# Side-chain replacements in a minibinder against an Enterococcus protein

The target was an AraC effector-binding domain-containing protein from Enterococcus.

Target sequence: MHFEQIVKPEQWILSQSFTVKVEEIPQVIGPTFMKLGGFIQEQGIQILSTPFVSYKNMDESGGVDETSVKMEVGFPVAEEVKNASTIASDSYFLPSYKALSYLYVGRYEEMTDPYFAMLDEIKRIGGKFIGTSYEYYLSDEEIPAEQQETIMELVYE

Starting binder: SRLLDLLEDYLNSEEGKEKIGAYFPSEVIEEMLEKLEVFREKGVSNFKAVFSEIASIWYRAAFK

Folding the sequences together gives this model.
């Protein structure tokens, strides 16, 4: 496995943040993708990549408080979406951050070992995982599960 | 697995079906339940793995 230490450049984001119970996560992801994607298209703003899901309060072992998951669902965009508040969303300039990055290609039920290997790598390089992750989904059509592509980012200091 | 049980219960609940069904056909929920069964059969319930699968299904459904 080839993990990359990256410095993610600052960028504009359109997103919505949630604090939800773990079982409620499915109900916020899909509708938010639809809402934000549709709004960006309506506004004529360029989407820079596929959408992301970000978890903000993961613990050092990569778990979460299942009763209070802090998360953000969003898109990198080419410019500020000035009227984001009209759809209960935010647009802001996300500052630069350091992350360990991995392009995972494979089944999601096999993602556990790569995920823990990334946490171990952060420790090995002398970093501290700060509980923030970003995840980008790259496969927008039905394909064999072993060919699915996901960018995993674990933010560290 | 407690996480898989919570998710399956929610996806089968009236609330889950109502909230998700307002945006997507029932086939999306059915796909989620099918994938969760694969996790159960393999004995996998890691948070990141499970919710990456869920989000991937959502991404495909939203941008088909």
């Amino acid at each position: 496995m080839h993990f990359e230490q990256i410095v993610k450049p600052e960028q504009w984001i359109l997103s919505q943040s949630f604090t939800v119970k773990v079982e409620e996560i499915p109900q916020v992801i899909g509708p938010t993708f639809m809402k934000l994607g549709g709004f960006i298209q309506e506004q004529g703003i360029q989407i820079l990549s596929t959408p992301f899901v970000s978890y903000k309060n993961m613990d050092e072992s990569g778990g979460v408080d299942e009763t209070s998951v802090k998360m953000e669902v969003g898109f990198p965009v080419a410019e500020e979406v000035k009227n984001a508040s009209t759809i209960a969303s935010d647009s802001y300039f996300l500052p630069s951050y350091k992350a360990l990055s991995y392009l995972y290609v494979g089944r999601y039920e096999e993602m556990t070992d790569p995920y823990f290997a990334m946490l171990d790598e952060i420790k090995r390089i002398g970093g501290k995982f700060i509980g923030t992750s970003y995840e980008y989904y790259l496969s927008d059509e039905e394909i064999p599960a072993e060919q699915q592509e996901t960018i995993m980012e674990l933010v560290y200091e | 697995s407690r996480l898989l049980d919570l998710l399956e219960d929610y996806l089968n609940s009236e609330e889950g079906k109502e909230k998700i069904g307002a945006y997507f056909p029932s086939e999306v929920i059915e796909e989620m339940l099918e994938k969760l069964e694969v996790f159960r059969e393999k004995g996998v319930s890691n948070f990141k793995a499970v919710f990456s699968e869920i989000a991937s299904i959502w991404y495909r459904a939203a941008f088909k």

Every structure and every effect on binding described here was predicted computationally, not measured.

## Step 1: K19R

K19R, in the binder's second helix, ranked about level with the starting design, which remained the running best. Lys19 had rested against target Gln27, whereas arginine only grazed it, suggesting that this contact mattered little.

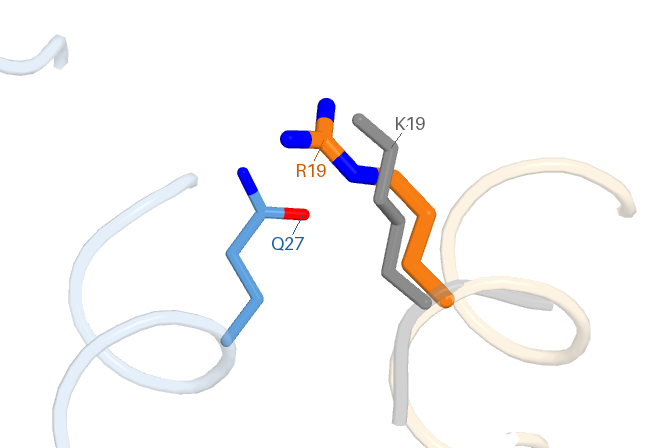
K19R beside target Gln27, with the old side chain in gray, the new one in orange and the target in blue. In every panel, a dashed line is a polar contact in that particular model; the text follows the consensus of the predictions, so the two can differ.

## Step 2: A55L

A55L, in helix 4, was predicted to be severely damaging and was discarded. Ala55 had sat against target Ile29 and Tyr137. Leucine also reached Val53, but binder Leu7 and Phe47 lost touch with target Glu23 and Met58, respectively. The extra bulk probably disturbed a close fit.

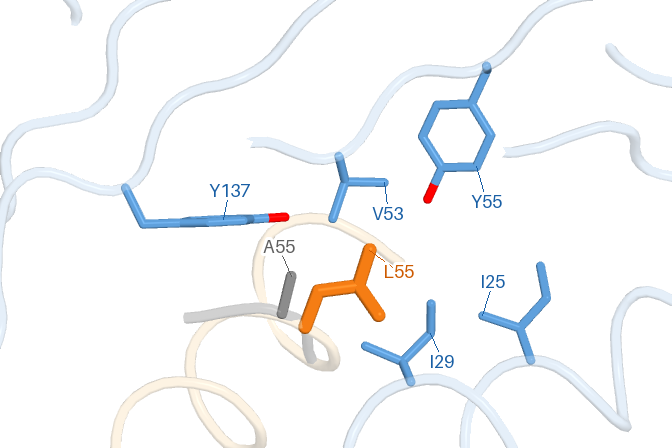
A55L among target Ile29, Val53 and Tyr137.

## Step 3: E53K

The charge reversal E53K ranked far worse and was dropped. Both side chains lay against target Tyr108, and lysine removed a like-charge pairing with target Glu109. That would ordinarily seem helpful, so the contacts did not explain the result.

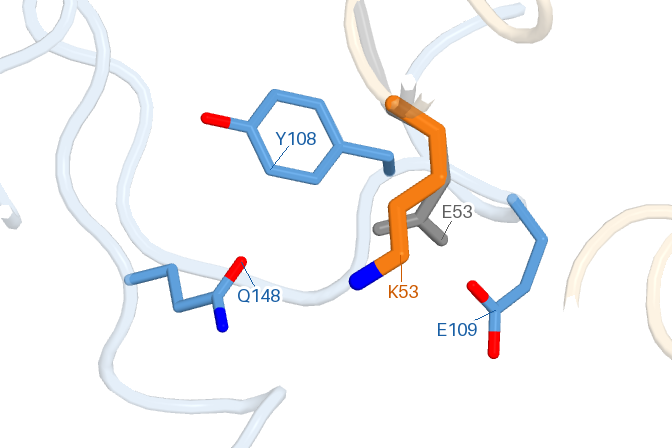
E53K near target Tyr108, Glu109 and Gln148.

## Step 4: V44N/A49P/F51M

V44N/A49P/F51M was predicted to be advantageous and became the running best. In the loop before helix 4, Val44 had only brushed the target, whereas Asn44 hydrogen-bonded to its Thr112 and the backbone of its Glu109. Pro49 settled against target Met111 and Thr112, which alanine had hardly reached. Met51 kept phenylalanine's contact with target Ile25 and exchanged Val22 and Pro26 for Tyr55. This step alone could not apportion the credit.

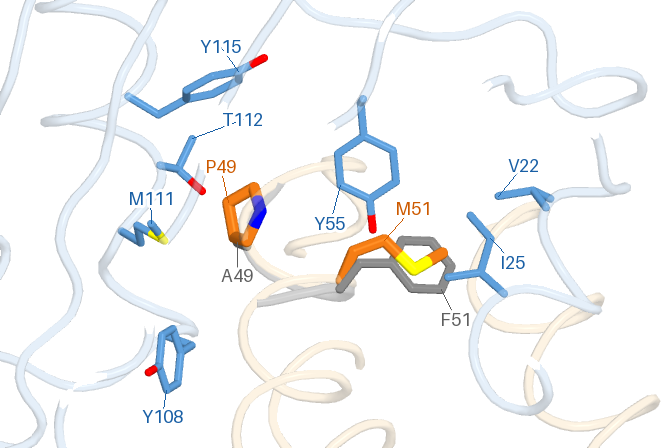
F51M and A49P with target Ile25, Tyr55, Met111 and Thr112.

## Step 5: N44M

N44M was computed to be unfavorable, so Asn44 stayed. Methionine lacked the amide that had formed the hydrogen bonds and merely skimmed target Glu109 and Thr112. This suggested that those bonds had contributed to the previous gain.

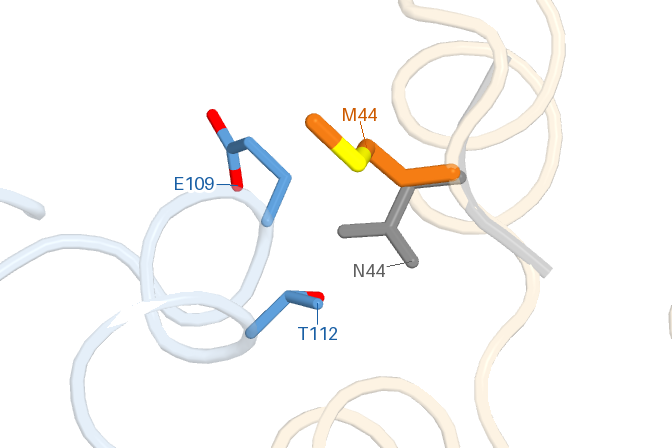
N44M beside target Glu109 and Thr112.

## Step 6: L7D/F39L/F63L

L7D/F39L/F63L ranked far worse and was set aside. The binder could not be placed reliably, leaving only the old contacts to interpret. Leu7 had touched target Glu23 and Pro26, Phe39 had met target Tyr108 and Glu109, and Phe63 had covered target Phe33, Gly37, Pro51 and Phe75. An acid near Glu23 or the loss of either aromatic ring could have been responsible.

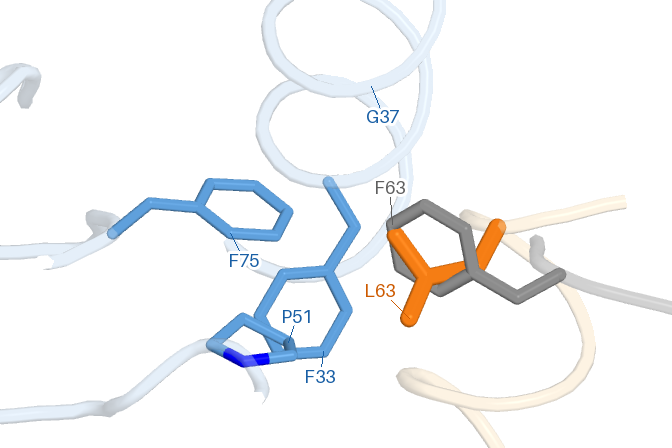
F63L, overlaid on the earlier pose, with target Phe33, Gly37, Pro51 and Phe75.

## Step 7: Y23D/F24Q/A62G

Y23D/F24Q/A62G was computed to be highly unfavorable and was not kept. No trustworthy complex emerged. Binder Tyr23 and Phe24 had together covered target Gly30, Pro31 and Met34, while Ala62 had adjoined target Phe33. Polar replacements probably suited this nonpolar surface poorly, and glycine may have loosened helix 4.

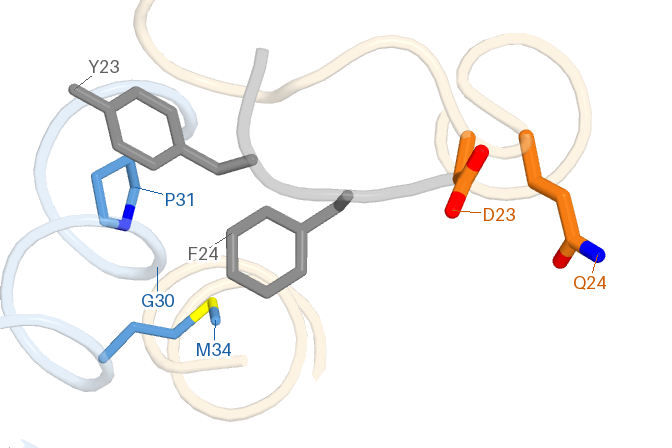
F24Q and Y23D, overlaid on the earlier pose, with target Gly30, Pro31 and Met34.

## Step 8: L6A/L7I/F47I

Predicted to be very damaging, L6A/L7I/F47I was rejected. Phe47 had nestled among target Val22, Ile25, Tyr55, Met58 and Val64, but isoleucine reached only the valines. Binder Ala6 and Ile7 made only glancing contact around target Glu23. Lost packing was a plausible cause, though no replacement was tested alone.

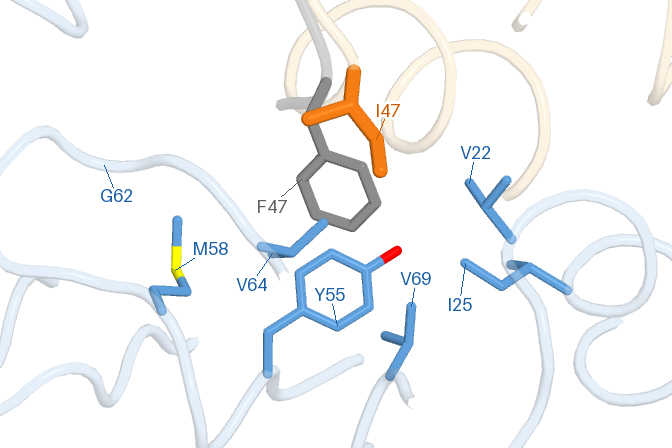
F47I among target Val22, Ile25, Tyr55, Met58 and Val64.

## Step 9: W58L

W58L ranked better and was carried forward in the new running best. Leucine retained the contacts with target Pro26, Ile29, Gly30 and Phe33, but gave up tryptophan's hydrogen bond to the Pro26 backbone. That bond was apparently dispensable. The smaller hydrophobic side chain may have fitted more easily, although no new contact accounted for the gain.

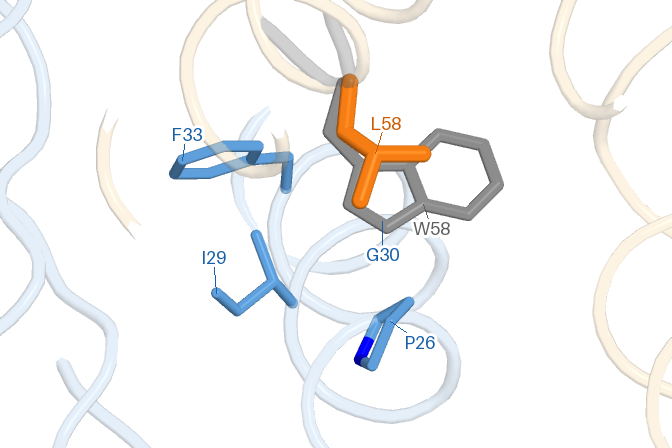
W58L against target Pro26, Ile29, Gly30 and Phe33.

## Step 10: L7R/Y10I/F39H

L7R/Y10I/F39H ranked far worse than the running best and went no further. Binder Leu7 and Tyr10 had together spanned target Glu23, Glu24, Pro26 and Gln27, yet neither replacement held a consistent contact. His39 kept target Glu109 but lost Tyr108, and the salt bridge from binder Arg2 to target Glu66 disappeared. Helix 1 seemed to have lost much of its modelled grip.

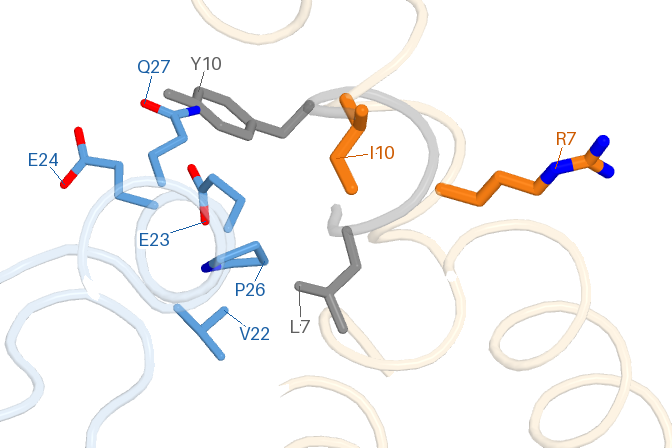
Y10I and L7R near target Glu23, Glu24, Pro26 and Gln27.

## Step 11: N46S/K48I/M51L

N46S/K48I/M51L was predicted to be tolerated, leaving the running best unchanged. Ser46 and Leu51 preserved the contacts with target Phe116 and Ile25, respectively. Ile48 lost lysine's salt bridge to target Glu135 but still touched that residue and added Met58. Binder Ser52 also lost its hydrogen bond to Glu135. New nonpolar contact may have offset these polar losses.

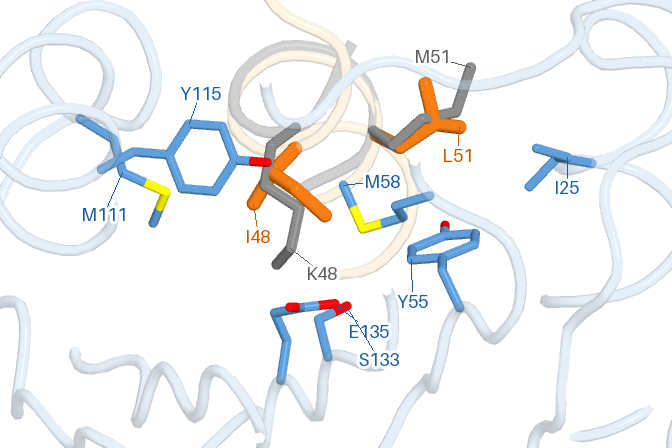
K48I and M51L with target Ile25, Tyr55, Met58, Tyr115 and Glu135.

## Step 12: F24Y

F24Y was computed to be roughly neutral and was not adopted. Tyrosine stayed against target Gly30 and Met34 and added a hydrogen bond to the Gly30 backbone. Meanwhile, binder Phe63 parted from target Pro51 and Phe75, perhaps cancelling any benefit.

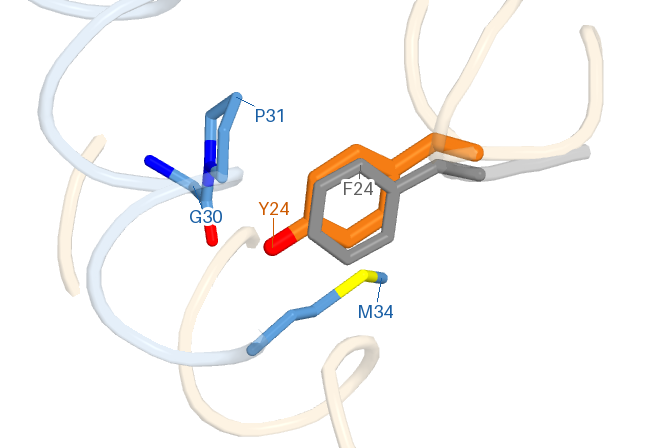
F24Y beside target Gly30, Pro31 and Met34.

## Step 13: K35Q/E53M/Y59Q

K35Q/E53M/Y59Q was predicted to be strongly damaging and was discarded. Although it removed like charges near target Arg107 and Glu109, it yielded no dependable binding arrangement. Binder Tyr59 had lain against target Phe33, Pro51, Tyr137, Ser139 and Asp140, so losing its ring may have been costly. However, step 3 had shown that position 53 was sensitive too.

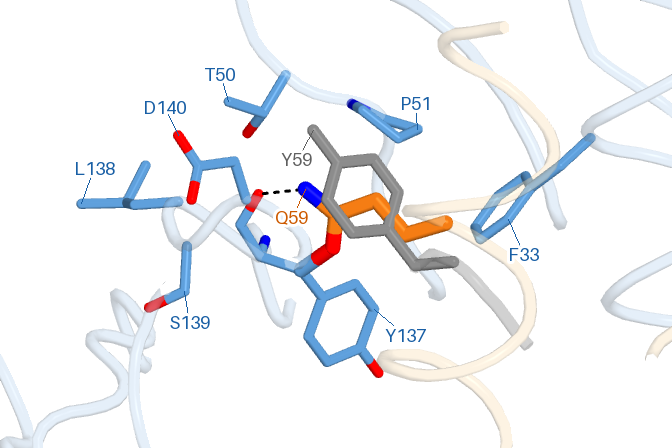
Y59Q, overlaid on the earlier pose, with target Phe33, Pro51, Tyr137 and Asp140.

## Step 14: K48M

With K48M, the ranking hardly moved, and Lys48 was retained. Methionine kept the contacts with target Tyr55 and Tyr115, added Met58, and leaned on Glu135 without a salt bridge. As in step 11, nonpolar packing seemed able to substitute for the charge pair.

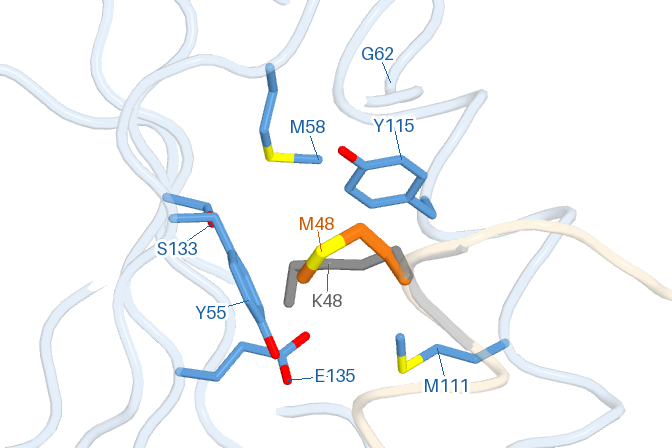
K48M among target Tyr55, Met58, Tyr115 and Glu135.

## Step 15: R2G/L7Q/M51Y

R2G/L7Q/M51Y was computed to be very unfavorable and was dropped. Its position on the target was uncertain. The replacements removed the arginine paired with target Glu66, put a polar group where Leu7 had met target Glu23 and Pro26, and enlarged the side chain beside target Ile25. Any of these could have contributed.

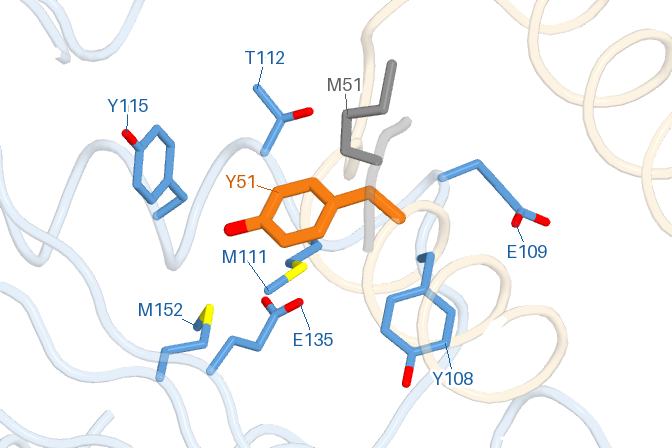
M51Y, overlaid on the earlier pose, with target Tyr108, Met111, Tyr115 and Glu135.

## Step 16: M51W

M51W ranked far worse, so Met51 stayed against target Ile25. The variant could not be positioned with confidence. Since phenylalanine, methionine and leucine had all been accommodated here, tryptophan probably exceeded the available space.

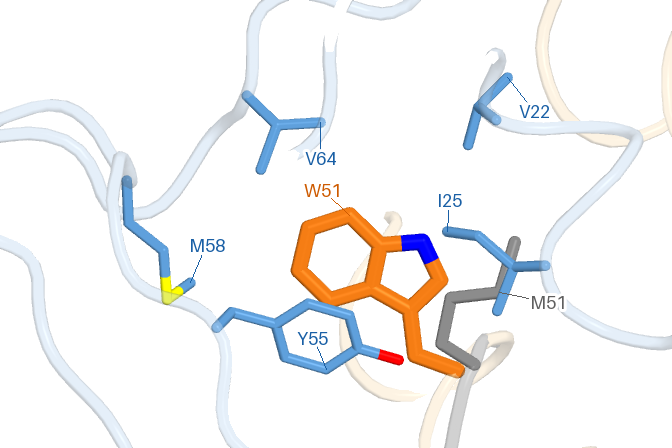
M51W, overlaid on the earlier pose, with target Val22, Ile25, Tyr55 and Met58.

## The resulting design and the target's preferences

The overall best design carried V44N/A49P/F51M/W58L. It ranked far better than the start, and its interface was predicted with confidence.

Final binder: SRLLDLLEDYLNSEEGKEKIGAYFPSEVIEEMLEKLEVFREKGNSNFKPVMSEIASILYRAAFK

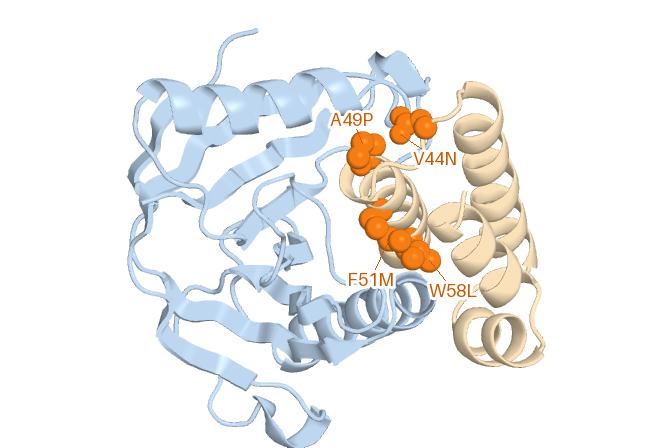
The final complex, with the target in pale blue, the binder in pale orange and the replaced side chains as orange spheres.

The predictions favored a closely fitted, largely hydrophobic face on binder helix 4: a small alanine at 55, leucine over tryptophan at 58, and methionine or leucine at 51. Aromatic rings at 47, 59 and 63 also appeared useful, although they were only replaced in combinations. The same caution applied to the binder's flanking Leu7, Tyr10, Tyr23 and Phe39, while position 24 accepted phenylalanine or tyrosine.

Among the binder's polar residues, the predictions favored Asn44, hydrogen-bonded to target Glu109 and Thr112, and glutamate over lysine at 53. Position 48 accepted lysine, methionine or isoleucine, so its charge seemed optional. The changes to avoid, as computed, were extra bulk at 55, tryptophan at 51, methionine at 44, charge reversal at 53, and combinations that shrank the nonpolar contact residues on the flanks or made them polar.